The surface this binder covers has a strand whose backbone is open for pairing and, beside it, a largely hydrophobic patch running onto a helix. It belongs to a Streptomyces protein annotated as REase associating with pPIWI RE domain-containing protein, and the sequence here may be just one domain. The binder is a 70-residue minibinder.

Target: MAVRRQLDLHITKNGTTWRVDVKTWADPQGIAEQMRADPEGCSGLTVVIPEHLRGYTAVLNRVLGPFGARVITDLDLIAEVRAA

Starting design: LSIREYNDEYIRYLISRLAPPGVTIRFRFGPFVIFLVASPRTRVVLYVEGPTEEEVERAEERLREAFRLA

Predicted starting complex, target first:
């Protein structure tokens, strides 16, 4: 099983920290099931998906927001880090 | 960037876009934890933690080539 899975990034700049979970696919049901299995791990998590999957951000934020996670694209993350 | 054991071009792209000066990125790759530290003076420093010194040294060499570090 190649868990080509998530990439855990911890990014720090100027005292700001992002705890990032990179998903290279968009499976809202699968992602939601994974988060429901570990809701404490989701608190404060920034889930990042590729820009071409931006259309899924609305449904993913609706599903994951109650767990304390947010969903943005890779371009959004890059902009946030550069602005910090 | 050519990495045979690090075969995810997307991850390399993302890290290269995220590493401006003043940024630290920590991530896991296999049994290793990799830190990329971009100093205010524009140099990216690579630190690797892993199971043995020998494995760490080999991983560092390969990662420096992959990310075109000194």
């Amino acid at each position: 099983m190649a868990v080509r899975r998530q990439l855990d990034l911890h990014i720090t700049k100027n005292g700001t920290t992002w705890r990032v979970d990179v998903k290279t696919w968009a499976d809202p049901q699968g992602i939601a099931e994974q988060m429901r299995a570990d809701p404490e791990g989701c608190s404060g998590l920034t889930v990042v998906i590729p820009e071409h999957l931006r259309g899924y951000t609305a449904v993913l934020n609706r599903v994951l927001g109650p767990f304390g996670a947010r969903v943005i694209t890779d371009l959004d993350l890059i902009a946030e880090v550069r602005a910090a | 960037l050519s990495i045979r054991e690090y075969n995810d071009e997307y991850i390399r792209y993302l890290i290269s876009r995220l590493a401006p000066p003043g940024v630290t990125i920590r991530f896991r790759f296999g049994p290793f934890v990799i830190f990329l530290v971009a100093s205010p003076r524009t140099r990216v420093v690579l630190y690797v933690e892993g199971p043995t010194e020998e494995e760490v040294e080999r991983a560092e060499e390969r990662l420096r080539e992959a990310f075109r570090l000194a």

All structures and binding effects here are computed, not measured.

At the start, the binder's first strand pairs with target H10 and T12, while its first helix lies against target residues including L7, V22, D74, I78 and V81. Each round tries one or two substitutions on the incumbent, the best design so far.

## Round 1: Positions 14 and 26

Q: Are L14→M and R26→E expected to increase the binder's affinity for the target?

A: No; a decrease is expected, and the starting design stays. Binder L14, in the first helix, rests on target V22. Binder R26, in the first strand, lies against target H10 and hydrogen-bonds to it, backbone pairing included. The variant cannot be placed reliably on the target, and either substitution could be responsible.

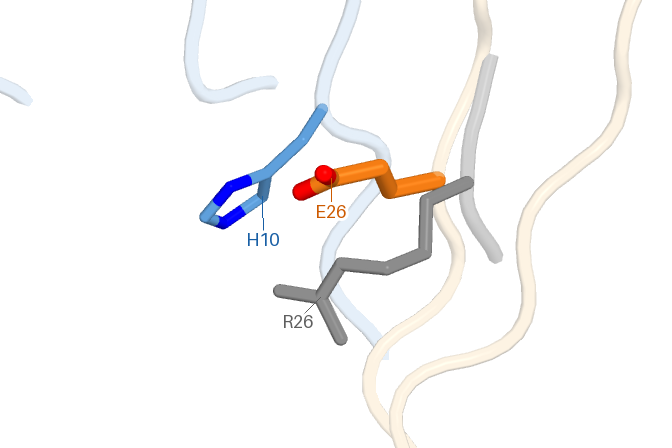
R26→E beside target H10, with the old side chain gray, the new one orange and target residues blue. The close-ups each come from a single predicted structure, whose polar contacts are dashed; a bond that most other predictions lack is treated as absent in the text.

## Round 2: Positions 8 and 24

Q: Does the binder bind the target better with D8→A and T24→Y?

A: No, predicted binding is about the same, so neither is kept. Binder position 8, in the first helix, makes no lasting contact either way. Binder Y24 keeps the strand's backbone hydrogen bond to target T12, which needs no particular side chain, and adds packing against T12 without evident benefit.

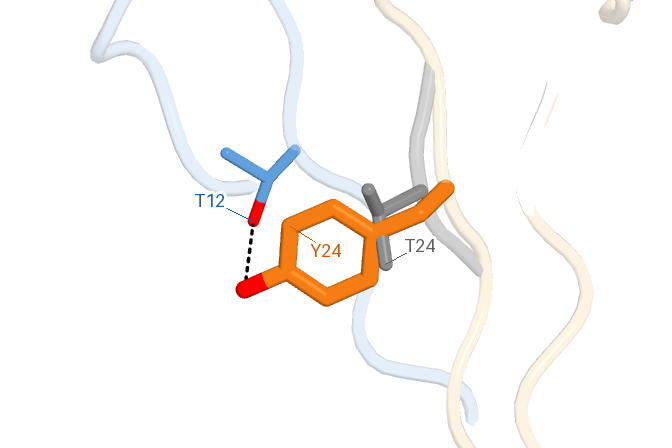
T24→Y beside target T12.

## Round 3: Positions 3 and 11

Q: Gain, loss or no change from I3→F and I11→L?

A: A predicted gain, and both enter the incumbent. Binder position 3, in a loop, has no stable contact before or after, and position 11, in the first helix, meets target L7 in both designs. The contacts leave the gain unexplained. Leucine generally suits a helix better than isoleucine, but neither substitution can be credited alone.

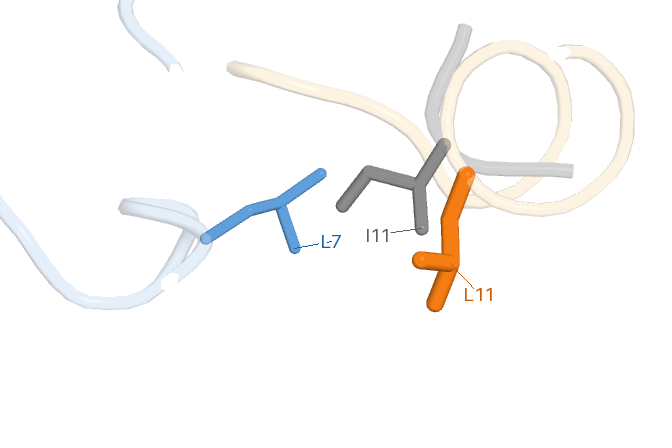
I11→L beside target L7.

## Round 4: Position 10

Q: What does Y10→R do to the interaction with the target?

A: It is predicted to loosen the interaction greatly, and it is dropped. From the first helix, binder Y10 lies against target V22 and T24 and hydrogen-bonds to D74. Arginine might seem a natural partner for that aspartate, yet no dependable complex emerges. The site probably needs a flat ring with a polar tip, which a flexible, charged chain imitates poorly.

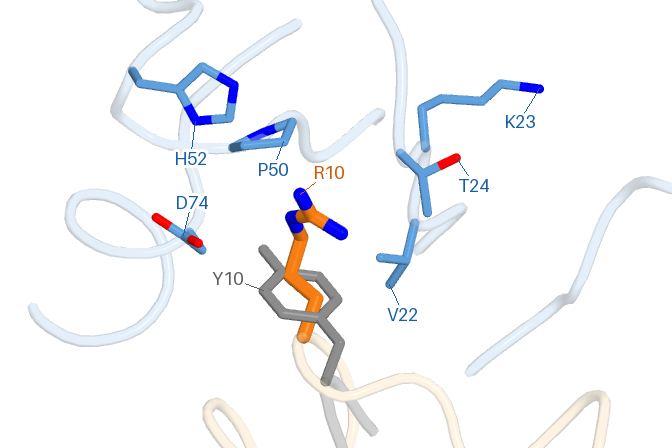
Y10→R among target V22, T24, P50 and D74.

## Round 5: Position 66

Q: Would A66→L hurt how this binder sticks to the target?

A: No, it is actually predicted to help, and L66 joins the incumbent. This position in the binder's second helix makes no sustained target contact as alanine or leucine. The larger side chain may improve the binder's own packing, though that is only an inference.

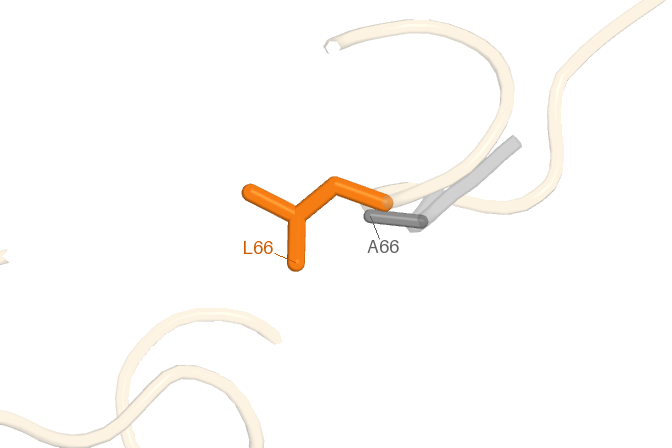
A66→L, with no target residue near enough to draw.

## Round 6: Position 18

Q: Is L18→W expected to increase affinity for the target?

A: No; a large decrease is expected, so leucine stays. Binder L18, in the first helix, nestles among target I11, L77, I78 and V81. With tryptophan, the binder's placement becomes uncertain. Both side chains are hydrophobic, so the likely trouble is fit: the double ring may be too bulky for this hollow.

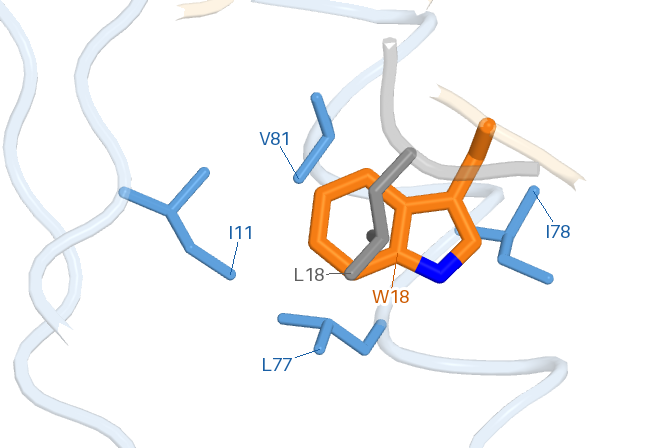
L18→W among target I11, L77, I78 and V81.

## Round 7: Position 10 again

Q: With L66 now in place, does the binder bind better with Y10→R?

A: No, it is predicted to bind far worse, and the incumbent stands. Binder Y10 here touches target T24 and hydrogen-bonds to D74, while the arginine variant finds no convincing position. The change in the second helix apparently leaves the preference for tyrosine intact.

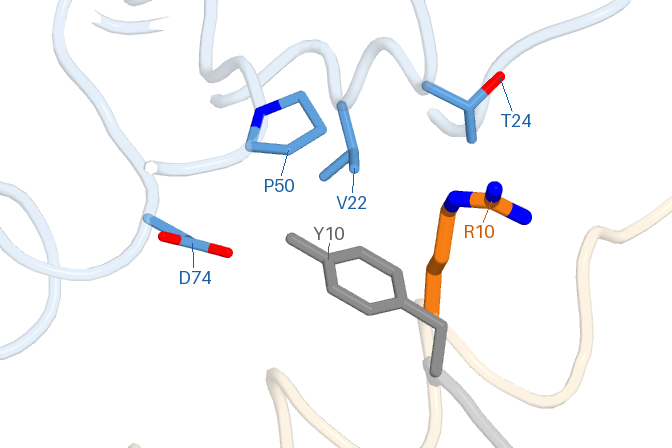
Y10→R with target V22, T24, P50 and D74.

## Round 8: Positions 10 and 24

Q: Gain, loss or no change from Y10→R together with T24→V?

A: A large predicted loss, and the pair is discarded. In the incumbent, binder Y10 hydrogen-bonds to target D74, and binder T24 pairs with the backbone of target T12. The variant has no trustworthy arrangement to compare. Y10→R is very costly by itself, so this says little about valine.

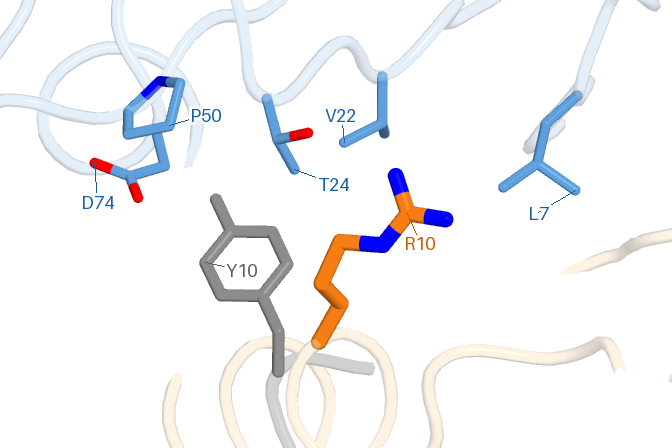
Y10→R laid onto the earlier design's pose, near target L7, V22, T24, P50 and D74.

## Round 9: Positions 10 and 62

Q: What do Y10→R and R62→E do to the interaction?

A: They loosen the modelled interaction sharply, and neither is kept. Binder R62, in the second helix, has no regular partner on the target, and the variant cannot be positioned with confidence. Losing the tyrosine's contacts with target T24 and D74 is the simplest explanation, and reversing a charge elsewhere brings no rescue.

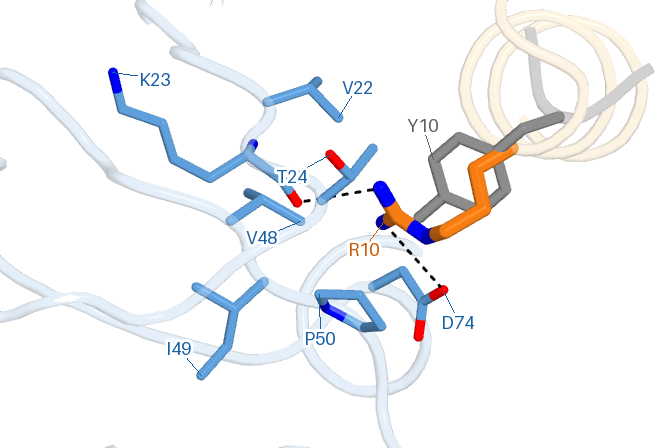
Y10→R near target V22, T24, I49, P50 and D74.

## Round 10: Position 27

Q: Would F27→L hurt how this binder sticks to the target?

A: Yes, it is predicted to hurt, so the incumbent is unchanged. Binder F27, in the first strand, leans on target L9, whereas leucine reaches both L7 and L9. The contacts do not explain the loss, and they show that touching more residues need not make a better design.

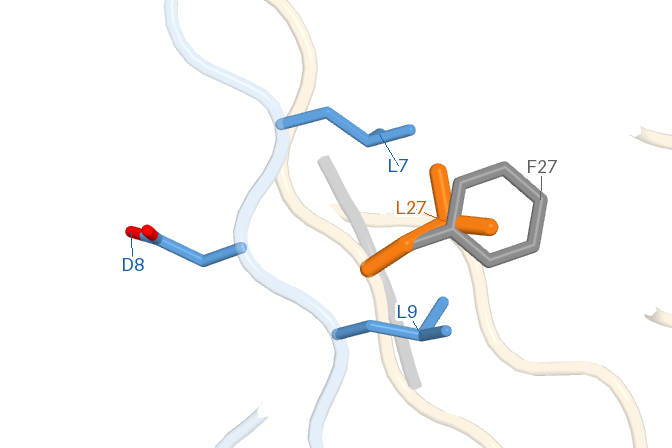
F27→L beside target L7, D8 and L9.

## Round 11: Positions 21 and 27

Q: Is P21→E combined with F27→L expected to increase affinity?

A: Yes, an increase is expected, and both are carried forward. Binder P21, at the end of the first helix, only grazes target K13. Glutamate instead lies against target V81 and R82 and forms a salt bridge with R82, while binder L27 keeps the contact with target L9. Since F27→L alone sets this same incumbent back, the credit goes to P21→E, plausibly through its charge pairing.

Other contacts shift too. Binder Y10 gains target V22 and binder V23 gains target I11, while binder L14 leaves target V22 and binder L18 leaves target I11 and L77.

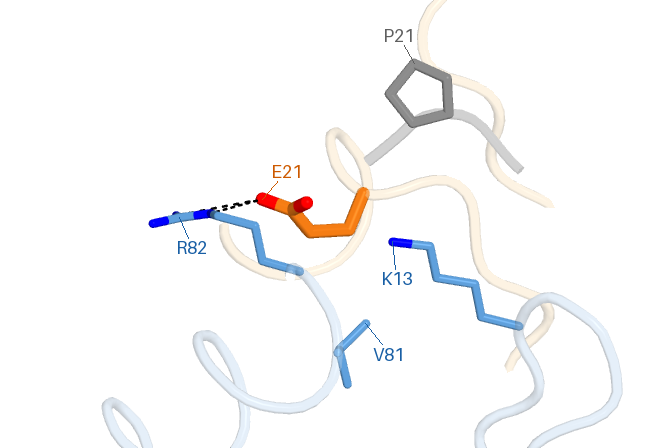
P21→E near target K13, V81 and R82, with the old binder laid onto the new pose.

## Round 12: Position 28

Q: Does the binder bind the target better with R28→S?

A: No, computed binding is about the same, and arginine stays. Binder R28, in the first strand, merely brushes target D8, and serine makes no lasting contact. Opposite charges sit close here, but that fleeting encounter seems to contribute little.

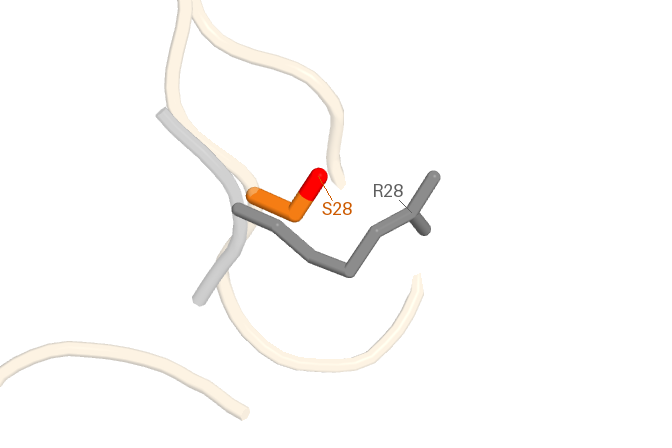
R28→S, with no target residue close enough to show.

## Round 13: Positions 21 and 27 again

Q: Gain, loss or no change from E21→D and L27→R?

A: A large predicted loss, so both are set aside. Binder D21 touches target K13 and R82 but gives up the salt bridge and the contact with V81, perhaps because aspartate is one carbon shorter. Binder R27 still meets target L9, now bringing a charge to a hydrophobic neighbour. Either substitution, or both, could do the damage.

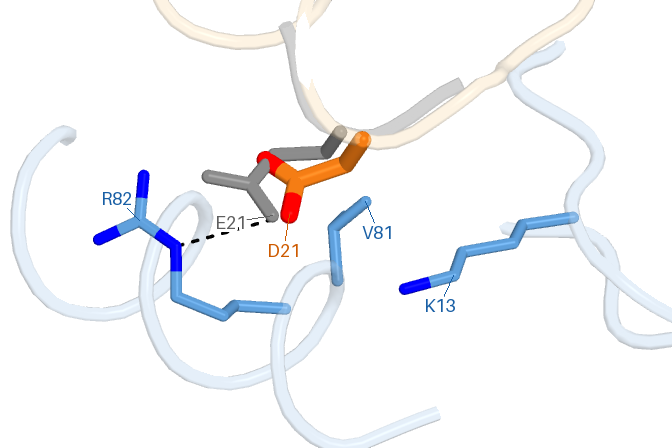
E21→D near target K13, V81 and R82.

## Round 14: Positions 18 and 27

Q: What do L18→K and L27→F do to the interaction?

A: They are predicted to loosen it severely, and the incumbent holds. Binder L18 sits against target I78 and V81, and binder L27 against target L9; the variant has no reliable placement. Earlier incumbents accommodate F27, so suspicion falls on lysine's charge in a hydrophobic site, although it is not tested alone.

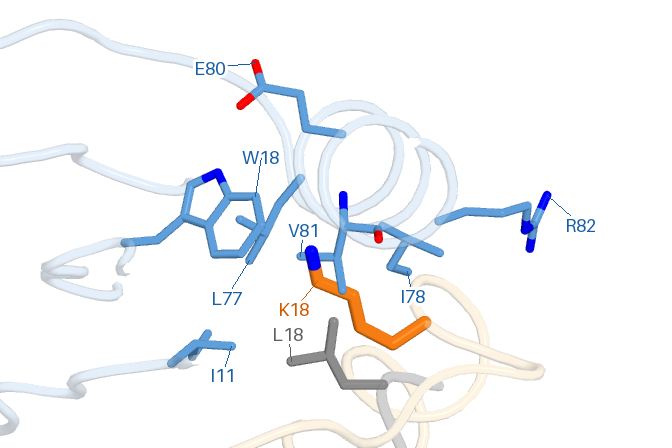
L18→K laid onto the earlier design's pose, among target I11, L77, I78 and V81.

## Round 15: Positions 17 and 21

Q: Would R17→K and E21→K hurt how this binder sticks to the target?

A: Yes, they are predicted to hurt badly, and neither is adopted. In the first helix, binder K17 stays against target I78 and near the like charge of R82, adding a backbone hydrogen bond to R82. Binder K21 loses the salt bridge and the packing on target V81 and R82, and only skims K13.

Elsewhere, binder Y10 loses target P50, while binder L14 and V23 gain target V22 and K13, respectively, and binder R28 forms a salt bridge with target D8. These additions do not compensate. Charge reversal at position 21 is the likelier cause, though the substitutions are not separated.

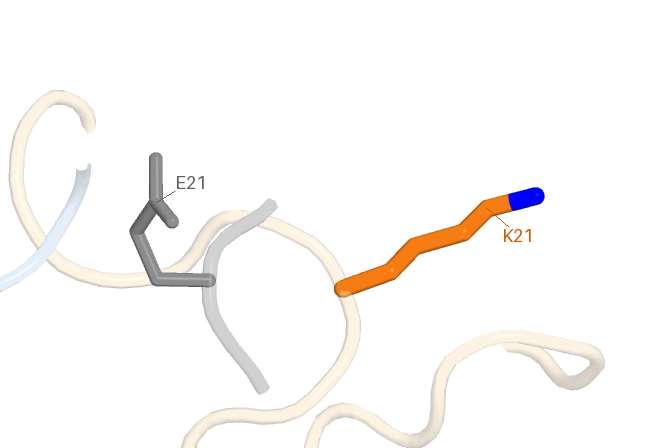
E21→K, with the old binder laid onto the new pose and no target residue near enough to draw.

## Round 16: Positions 4 and 24

Q: Are R4→A and T24→V expected to increase affinity?

A: Yes, an increase is expected, and both are kept. Binder position 4, in a loop, has no stable contact either way, and binder V24 retains the backbone hydrogen bond to target T12. These contacts offer no explanation. Valine's liking for strands or the removal of a positive charge might contribute, but neither is isolated.

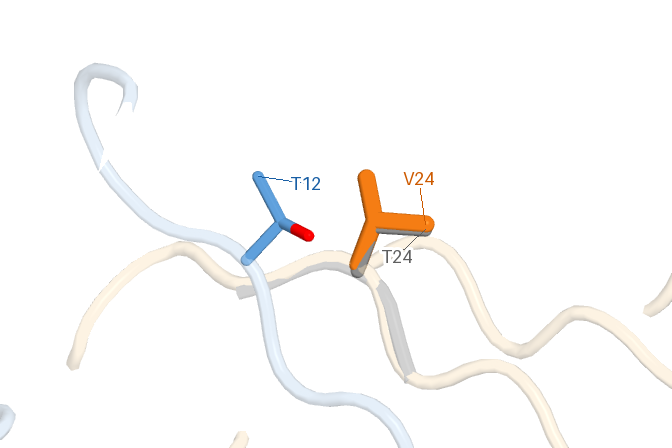
T24→V beside target T12.

## What this target wants

The best design overall carries I3→F, R4→A, I11→L, P21→E, T24→V, F27→L and A66→L. It is predicted to bind far better than the starting design, with a confidently modelled interface.

Final design: LSFAEYNDEYLRYLISRLAPEGVVIRLRFGPFVIFLVASPRTRVVLYVEGPTEEEVERAEERLRELFRLA

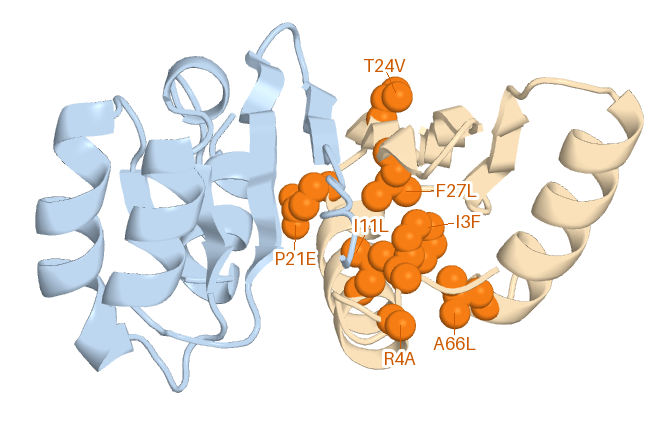
The whole final complex, with the target pale blue, the binder pale orange and side chains that differ from the start as orange spheres.

The predictions favor a binder strand that pairs with the target's backbone, here through binder V24, R26 and R28 opposite target T12, H10 and D8. Hydrophobic side chains flank this pairing: binder V23, I25 and L27 cover target I11, L9 and L7, and in the final complex binder F3 and Y6 also reach L7. Binder positions 24 and 28 tolerate quite different side chains.

On the first helix, the predictions favor tyrosine at position 10 to cover target V22, T24 and P50 and hydrogen-bond to D74. They also favor a leucine-sized hydrophobic residue at 18 for target I11, I78 and V81, and glutamate at 21 to pair with target R82.

They argue against arginine at binder position 10 and tryptophan at 18. Less certainly, because these appear only in pairs, they discourage lysine at 18, aspartate or lysine at 21, arginine at 27, and M14 together with E26.